The starting design is a 91-residue minibinder that rests its first and third helices against a YrhA family protein from an unclassified Brenneria.

Target sequence: MTEIEAVVIMINRLADQLGYPKTPGYQGPLPYYDFGRKIAIDQPHFWQEYGAFVRLTDGFEIDGTRICGIESDEESSEYNRLKDNNDWLTLIPELYNDSMDGLIVIGADGTDTFVYDTASQRFEARDRIAIDTAYSSYGTLAELLAELVKQLMDVNQEYDRN

Starting binder sequence: SELEAELFRLKREADDLLKKMRKFDEGKGTLEEIQEEARKTEKTIADLEERIANSTDEEEIYILKAFLRIFKRSLSYLKRLIRKAEAEARQ

Predicted complex (target, then binder):
Amino acid sequence: MTEIEAVVIMINRLADQLGYPKTPGYQGPLPYYDFGRKIAIDQPHFWQEYGAFVRLTDGFEIDGTRICGIESDEESSEYNRLKDNNDWLTLIPELYNDSMDGLIVIGADGTDTFVYDTASQRFEARDRIAIDTAYSSYGTLAELLAELVKQLMDVNQEYDRN
Amino acid sequence: SELEAELFRLKREADDLLKKMRKFDEGKGTLEEIQEEARKTEKTIADLEERIANSTDEEEIYILKAFLRIFKRSLSYLKRLIRKAEAEARQ
């Protein structure tokens, strides 16, 4: 069992326990997105990692922690798509922050934005206000997600409820 | 423009809420304070939903939906904090 498979199993278990819907894996072709913001179109490490994730679950949202999918389409999460979450960053020039250059946004929670930093080829949790400040940095998506799962489990006291 | 002024206000409101959520996450808020922020956030969500429903401007709708998502995510996070605070009070 791969690390990404193991962490998605835990994500789905948490979704069940907390009453959130589980999302089927994305089965279509992986897209060829131009993210703009000085992000090269060819991002093989990102798509290897993120692609494996979306094949298992096309994004998720649990308890205010969200990872984008390719085509997940819940009415309340219209903007949970990877493409939309990256496009809106340039929609209003006065709100543009060049600290987002080179960063693919993959999700967020109440205080953090989760990104792939194309310069370092790492998955990071960054502050939503001071986006140039990384709290954590990982070589794989599975490592980032494992930390998010641990945080969700700690906050919800999962074991006490069972 | 009017839209730009509204977006500046929404961004400021979101940033202020983030600062409060960070304070609460550090344990520096009461249950009542967290509940009040959740109620304010619910009102902002309702106002955004009404604004989107009444708009015919596709750019406005797209931008307002982006903010709606931010506040809905924040509300979910506040509800997590409320559950944590309630569980601690029962111990």

All structures here are computed, and every effect on binding is a judgment of the modelled interface, not a measurement.

On binder helix 1, Leu18 and Lys19 lie against target Ile129, while Arg22 pairs with target Asp127. Helix 3 sets Tyr62, Ile63 and Ala66 on a hydrophobic patch formed by target Trp88, Leu91 and Ile92. It then runs past target Arg66 and reaches target Asp63 with Arg80 and Arg83. This design is the initial lead.

The first variant changes glutamine 91 to arginine at the binder's C-terminus, which has no lasting contact with the target. It is expected to equal the current lead in binding. The arginine finds no partner either, which probably explains the tie, although binder Lys65 slips off target Glu78.

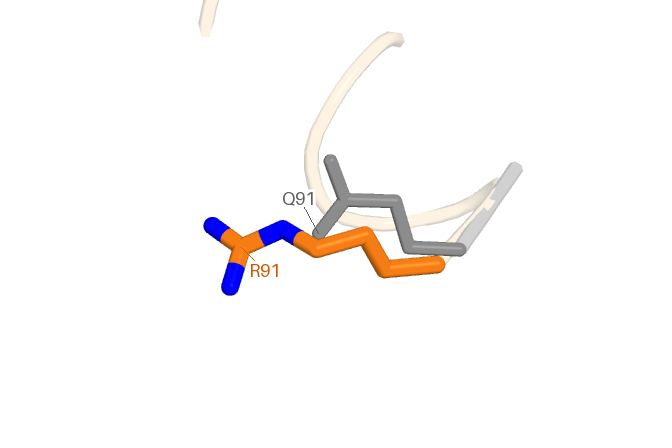
Glutamine 91 (gray) to arginine (orange), with the old binder laid onto the new pose and no target residue (otherwise blue) near enough to draw. The close-ups each come from a single predicted structure, whose polar contacts are dashed; the text counts only contacts that most of the models share.

Arginine 80 to glutamate replaces a side chain that forms a salt bridge with target Asp63, hydrogen bonds to its backbone and to Thr65, and touches Val155. The mutation is predicted to undermine the interaction. The binder can no longer be placed reliably, plausibly because one carboxylate would now face another.

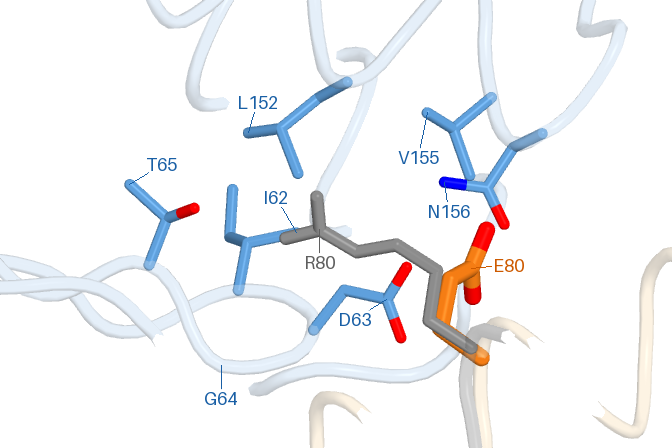
Arginine 80 to glutamate, laid onto the earlier pose, with target Asp63, Thr65 and Val155.

Lysine 65 to threonine shortens a residue that pairs with target Glu78 and leans on Tyr79. In the prediction, this binder matches the current lead. Thr65 keeps only the Tyr79 contact, suggesting that the salt bridge contributes little.

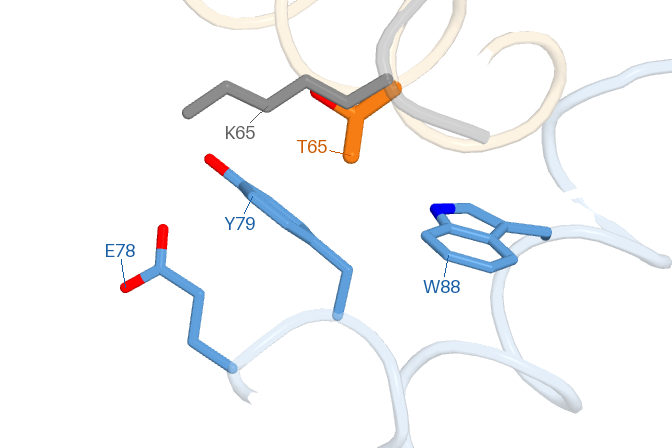
Lysine 65 to threonine, with target Glu78, Tyr79 and Trp88.

Serine 76 to arginine enlarges a residue that just grazes target Asp63 and Gly64. Against the current lead, the computed outcome is a loss. No dependable pose emerges, so contacts cannot explain it, but there may be too little room for arginine despite the nearby acid.

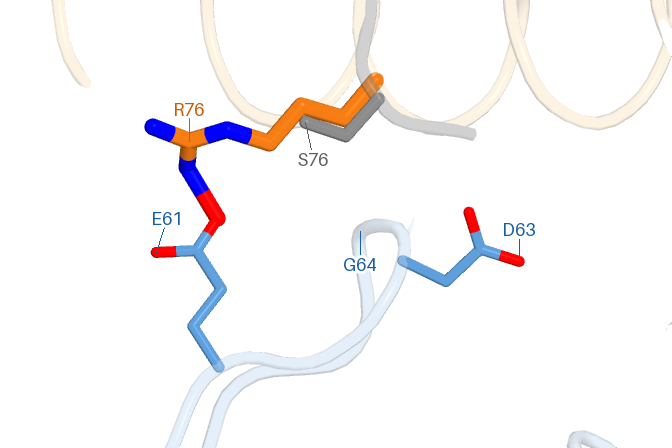
Serine 76 to arginine, with target Glu61, Asp63 and Gly64.

Arginine 80 to serine puts a small, neutral residue where the binder engages target Asp63, Thr65 and Val155. Its modelled binding is judged worse than the current lead's, and its placement is uncertain. Since serine adds no repulsion, losing the long, positive side chain seems enough to do the damage.

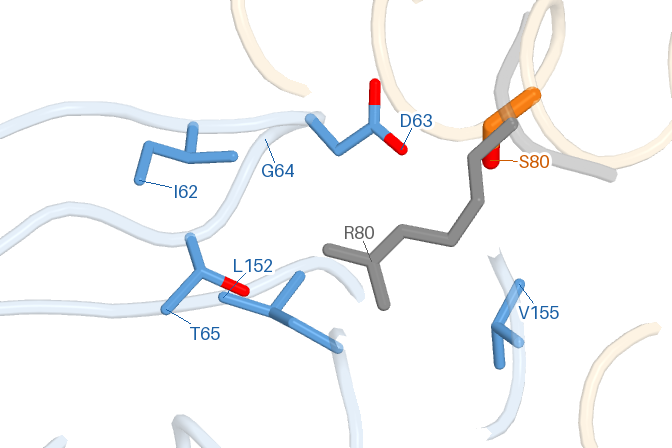
Arginine 80 to serine, with target Asp63, Thr65 and Val155.

Isoleucine 61 to tyrosine alters a position that only brushes target Tyr79. The variant is expected to fall short of the current lead, and it has no well-defined binding mode. So slight a contact does not account for this; the larger ring might disturb the binder's own packing.

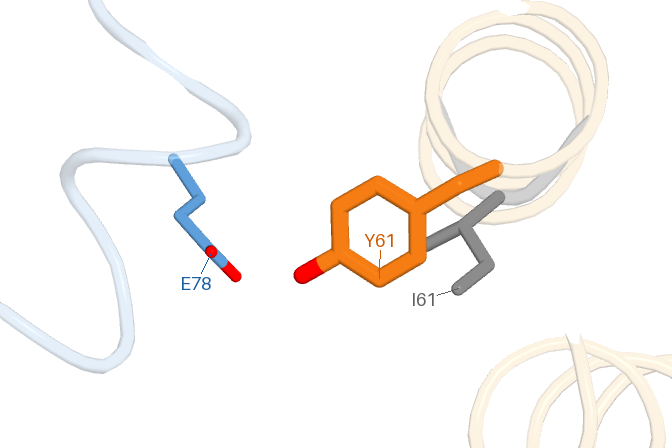
Isoleucine 61 to tyrosine, with target Glu78.

Arginine 73 to proline replaces a residue that lies against target Ala108 and Asp109, close to Arg66 and Arg128. The predicted interaction is greatly reinforced, and this variant becomes the current lead. Pro73 rests on target Arg66, while binder Asp25 gains contact with target Thr111 and binder Tyr77 with target Gly64. Proline usually strains a helix, so the likely benefit is the removal of a positive charge from beside two target arginines.

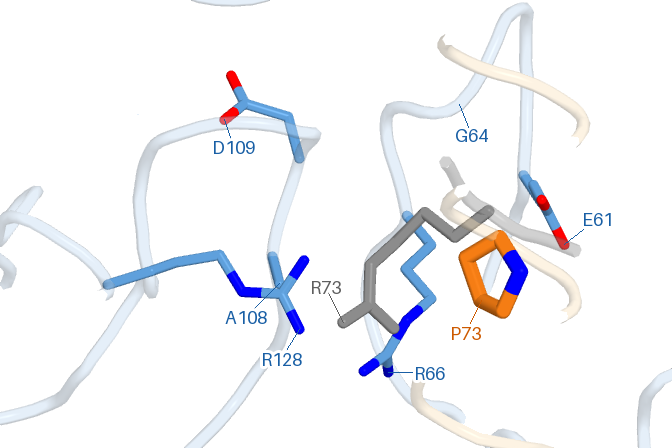
Arginine 73 to proline, with target Arg66, Ala108, Asp109 and Arg128.

With Pro73 in place, arginine 69 to glutamine changes a residue that touches target Trp88 and sits near Arg66. This binder is predicted to outbind the current lead, and the mutation is carried forward. Gln69 hydrogen bonds to target Arg66 and fits against it, Tyr79 and Trp88. Here too, a neutral side chain probably relieves repulsion between like charges.

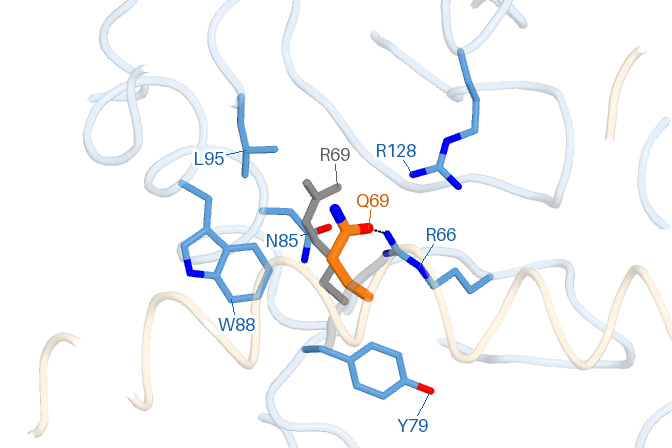
Arginine 69 to glutamine, with target Arg66, Tyr79 and Trp88.

Proline 73 to asparagine exchanges a ring that now contacts target Glu61, Arg66 and Tyr79. The computed outcome is a wash, so proline stays. Asn73 still meets target Arg66 and hydrogen bonds to Glu61, Arg128 and the Gly64 backbone. Elsewhere, binder Gln69 gains a hydrogen bond to target Asn85, and binder Tyr62 loses one to target Trp88. That such different residues tie supports the idea that removing the arginine is what counts.

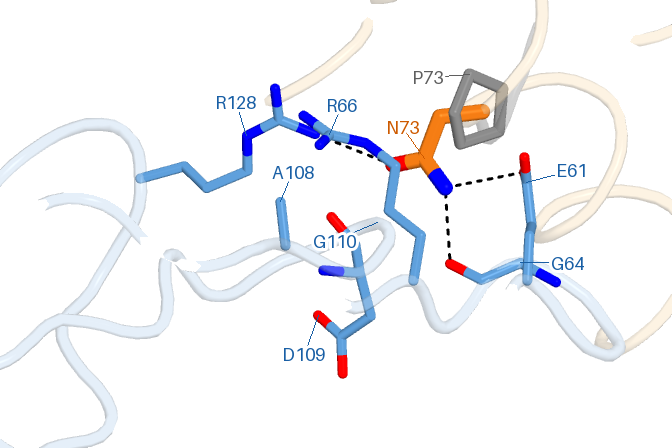
Proline 73 to asparagine, with target Glu61, Gly64, Arg66 and Arg128.

On helix 1, leucine 18 to phenylalanine enlarges the side chain covering target Arg128 and Ile129. Predicted binding is judged better, and Phe18 joins Gln69 and Pro73 in the current lead. The ring keeps the same partners, while binder Arg80 loses its salt bridge with target Asp63. The contacts alone do not explain the gain, but a broad aromatic face may cover the isoleucine and the arginine more fully.

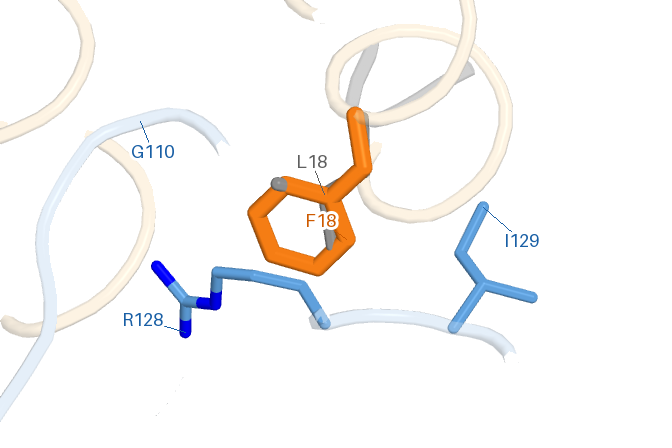
Leucine 18 to phenylalanine, with target Gly110, Arg128 and Ile129.

Glutamine 69 to valine replaces the amide that hydrogen bonds to target Arg66 and touches Tyr79 and Trp88. The variant is expected to bind about as well as the current lead, which keeps glutamine. Val69 retains all three neighbours without the hydrogen bond, so that bond appears dispensable.

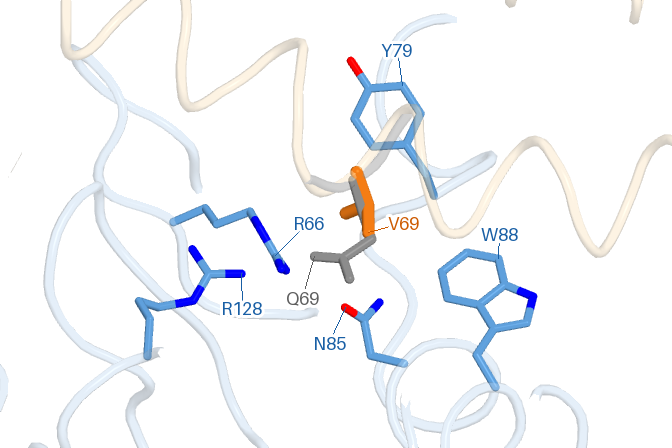
Glutamine 69 to valine, with target Arg66, Tyr79 and Trp88.

Lysine 65 to histidine changes a residue now lying along target Glu78 and Trp88. The modelled interaction is essentially undisturbed, and lysine remains. His65 keeps both contacts and adds a hydrogen bond to Glu78, which may be worth little in competition with water.

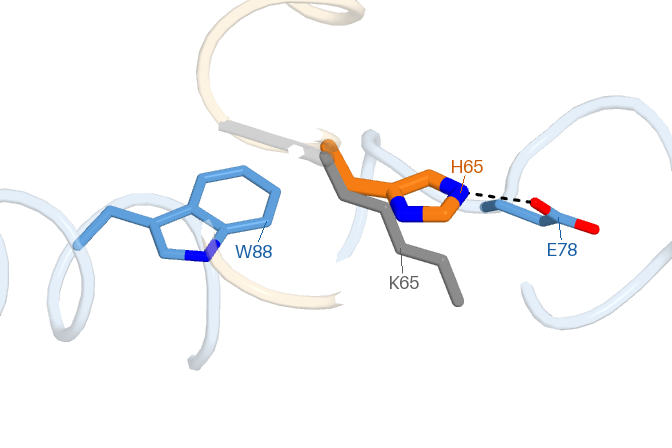
Lysine 65 to histidine, with target Glu78 and Trp88.

Lysine 11 to arginine alters the helix 1 residue that meets target Glu94 and Leu95. This binder is predicted to match the current lead and is not adopted. Arg11 touches only Glu94, so the contact with Leu95 from this position seems minor.

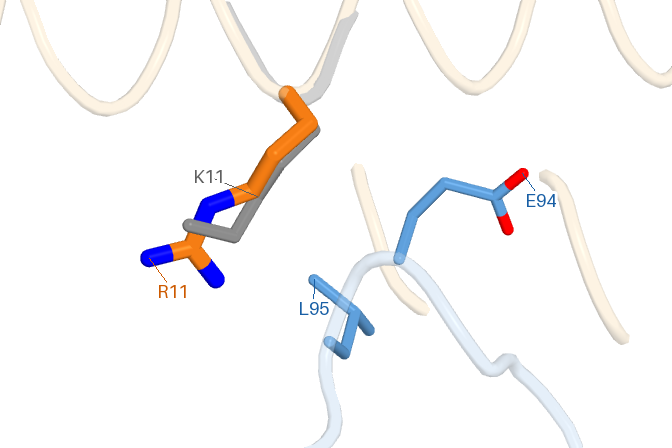
Lysine 11 to arginine, with target Glu94 and Leu95.

Lysine 65 to arginine returns to the contact with target Glu78 and Trp88. The computed result is neither gain nor loss, leaving the current lead in place. Arg65 holds both neighbours and adds a salt bridge with target Asp84. Binder Leu68 also reaches target Glu78, while binder Glu88 approaches the like charge of target Glu158. These changes may cancel, or position 65 may simply matter little.

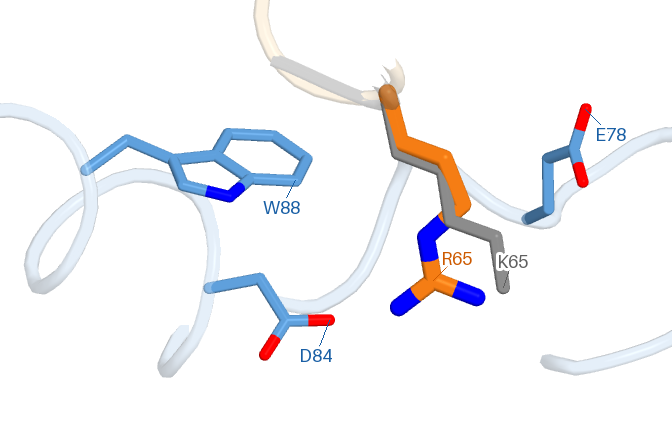
Lysine 65 to arginine, with target Glu78, Asp84 and Trp88.

Arginine 80 to lysine swaps the group that hydrogen bonds to target Thr65 and the Asp63 backbone. Modelled binding is judged equivalent to the current lead's, and arginine is retained. Lys80 touches target Asp63 and Val155 without those bonds, and among other shifts binder Lys72 pairs with target Glu78. Read alongside glutamate and serine, both tried on the starting design, this suggests that reach and positive charge matter more than exact hydrogen bonding.

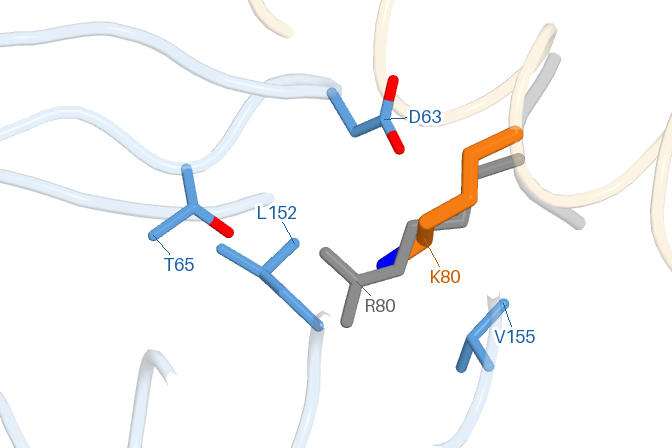
Arginine 80 to lysine, with target Asp63, Thr65 and Val155.

Lysine 72 to histidine changes a residue resting on target Tyr79. The variant is expected to be level with the current lead and is set aside. His72 meets the same ring, which apparently accepts either side chain. Binder Arg83 gains a hydrogen bond to target Asn156, while binder Lys65 leaves target Glu78.

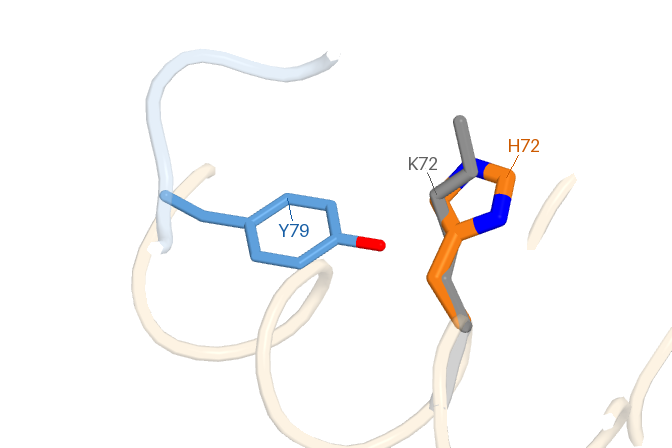
Lysine 72 to histidine, with target Tyr79.

Glutamine 69 to phenylalanine places a ring where the amide meets target Arg66, Tyr79 and Trp88. The predicted interaction is about as strong as before, so glutamine stays. Phe69 keeps those neighbours and extends to target Asn80 and Asn85, but binder Asp25 and Lys65 lose contacts. The extra bulk appears to redistribute contact without improving the fit.

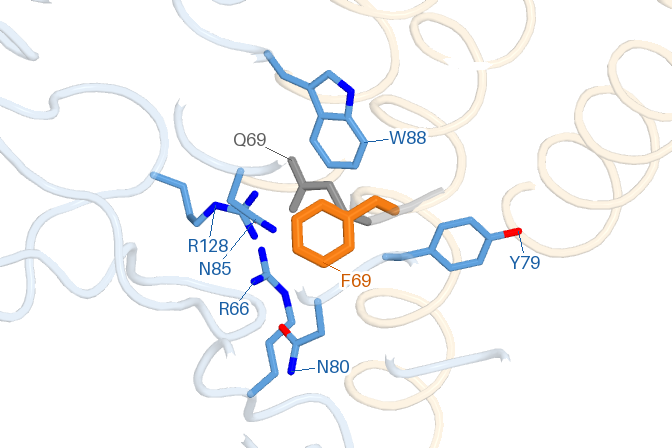
Glutamine 69 to phenylalanine, with target Arg66, Tyr79, Asn80, Asn85 and Trp88.

The best design overall combines leucine 18 to phenylalanine, arginine 69 to glutamine and arginine 73 to proline. It is predicted to bind far better than the start, with a confidently modelled interface.

Final binder sequence: SELEAELFRLKREADDLFKKMRKFDEGKGTLEEIQEEARKTEKTIADLEERIANSTDEEEIYILKAFLQIFKPSLSYLKRLIRKAEAEARQ

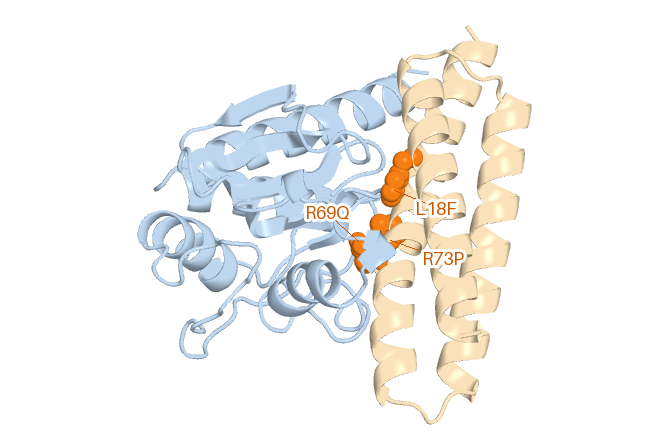
The whole final complex, with the target pale blue, the binder pale orange and the side chains that differ from the start as orange spheres.

For this target, the predictions favor uncharged residues at binder positions 69 and 73, facing the area around target Arg66 and Arg128. Proline and asparagine serve about equally at 73, as do glutamine, valine and phenylalanine at 69. They also favor a long, positive side chain at 80, beside target Asp63, and phenylalanine over leucine at 18, against target Arg128 and Ile129. Binder Arg22 pairs with target Asp112 and Asp127, and binder Tyr62, Ile63, Ala66 and Phe67 cover the hydrophobic stretch from target Trp88 to Leu95, though no variant tests these residues.

Binder positions 11, 65, 72 and 91 tolerate the substitutions tried, and extra polar contacts at 65 bring no predicted gain. The choices to avoid, on the same computed evidence, are arginine at 69, 73 or 76, glutamate or serine at 80, and tyrosine at 61.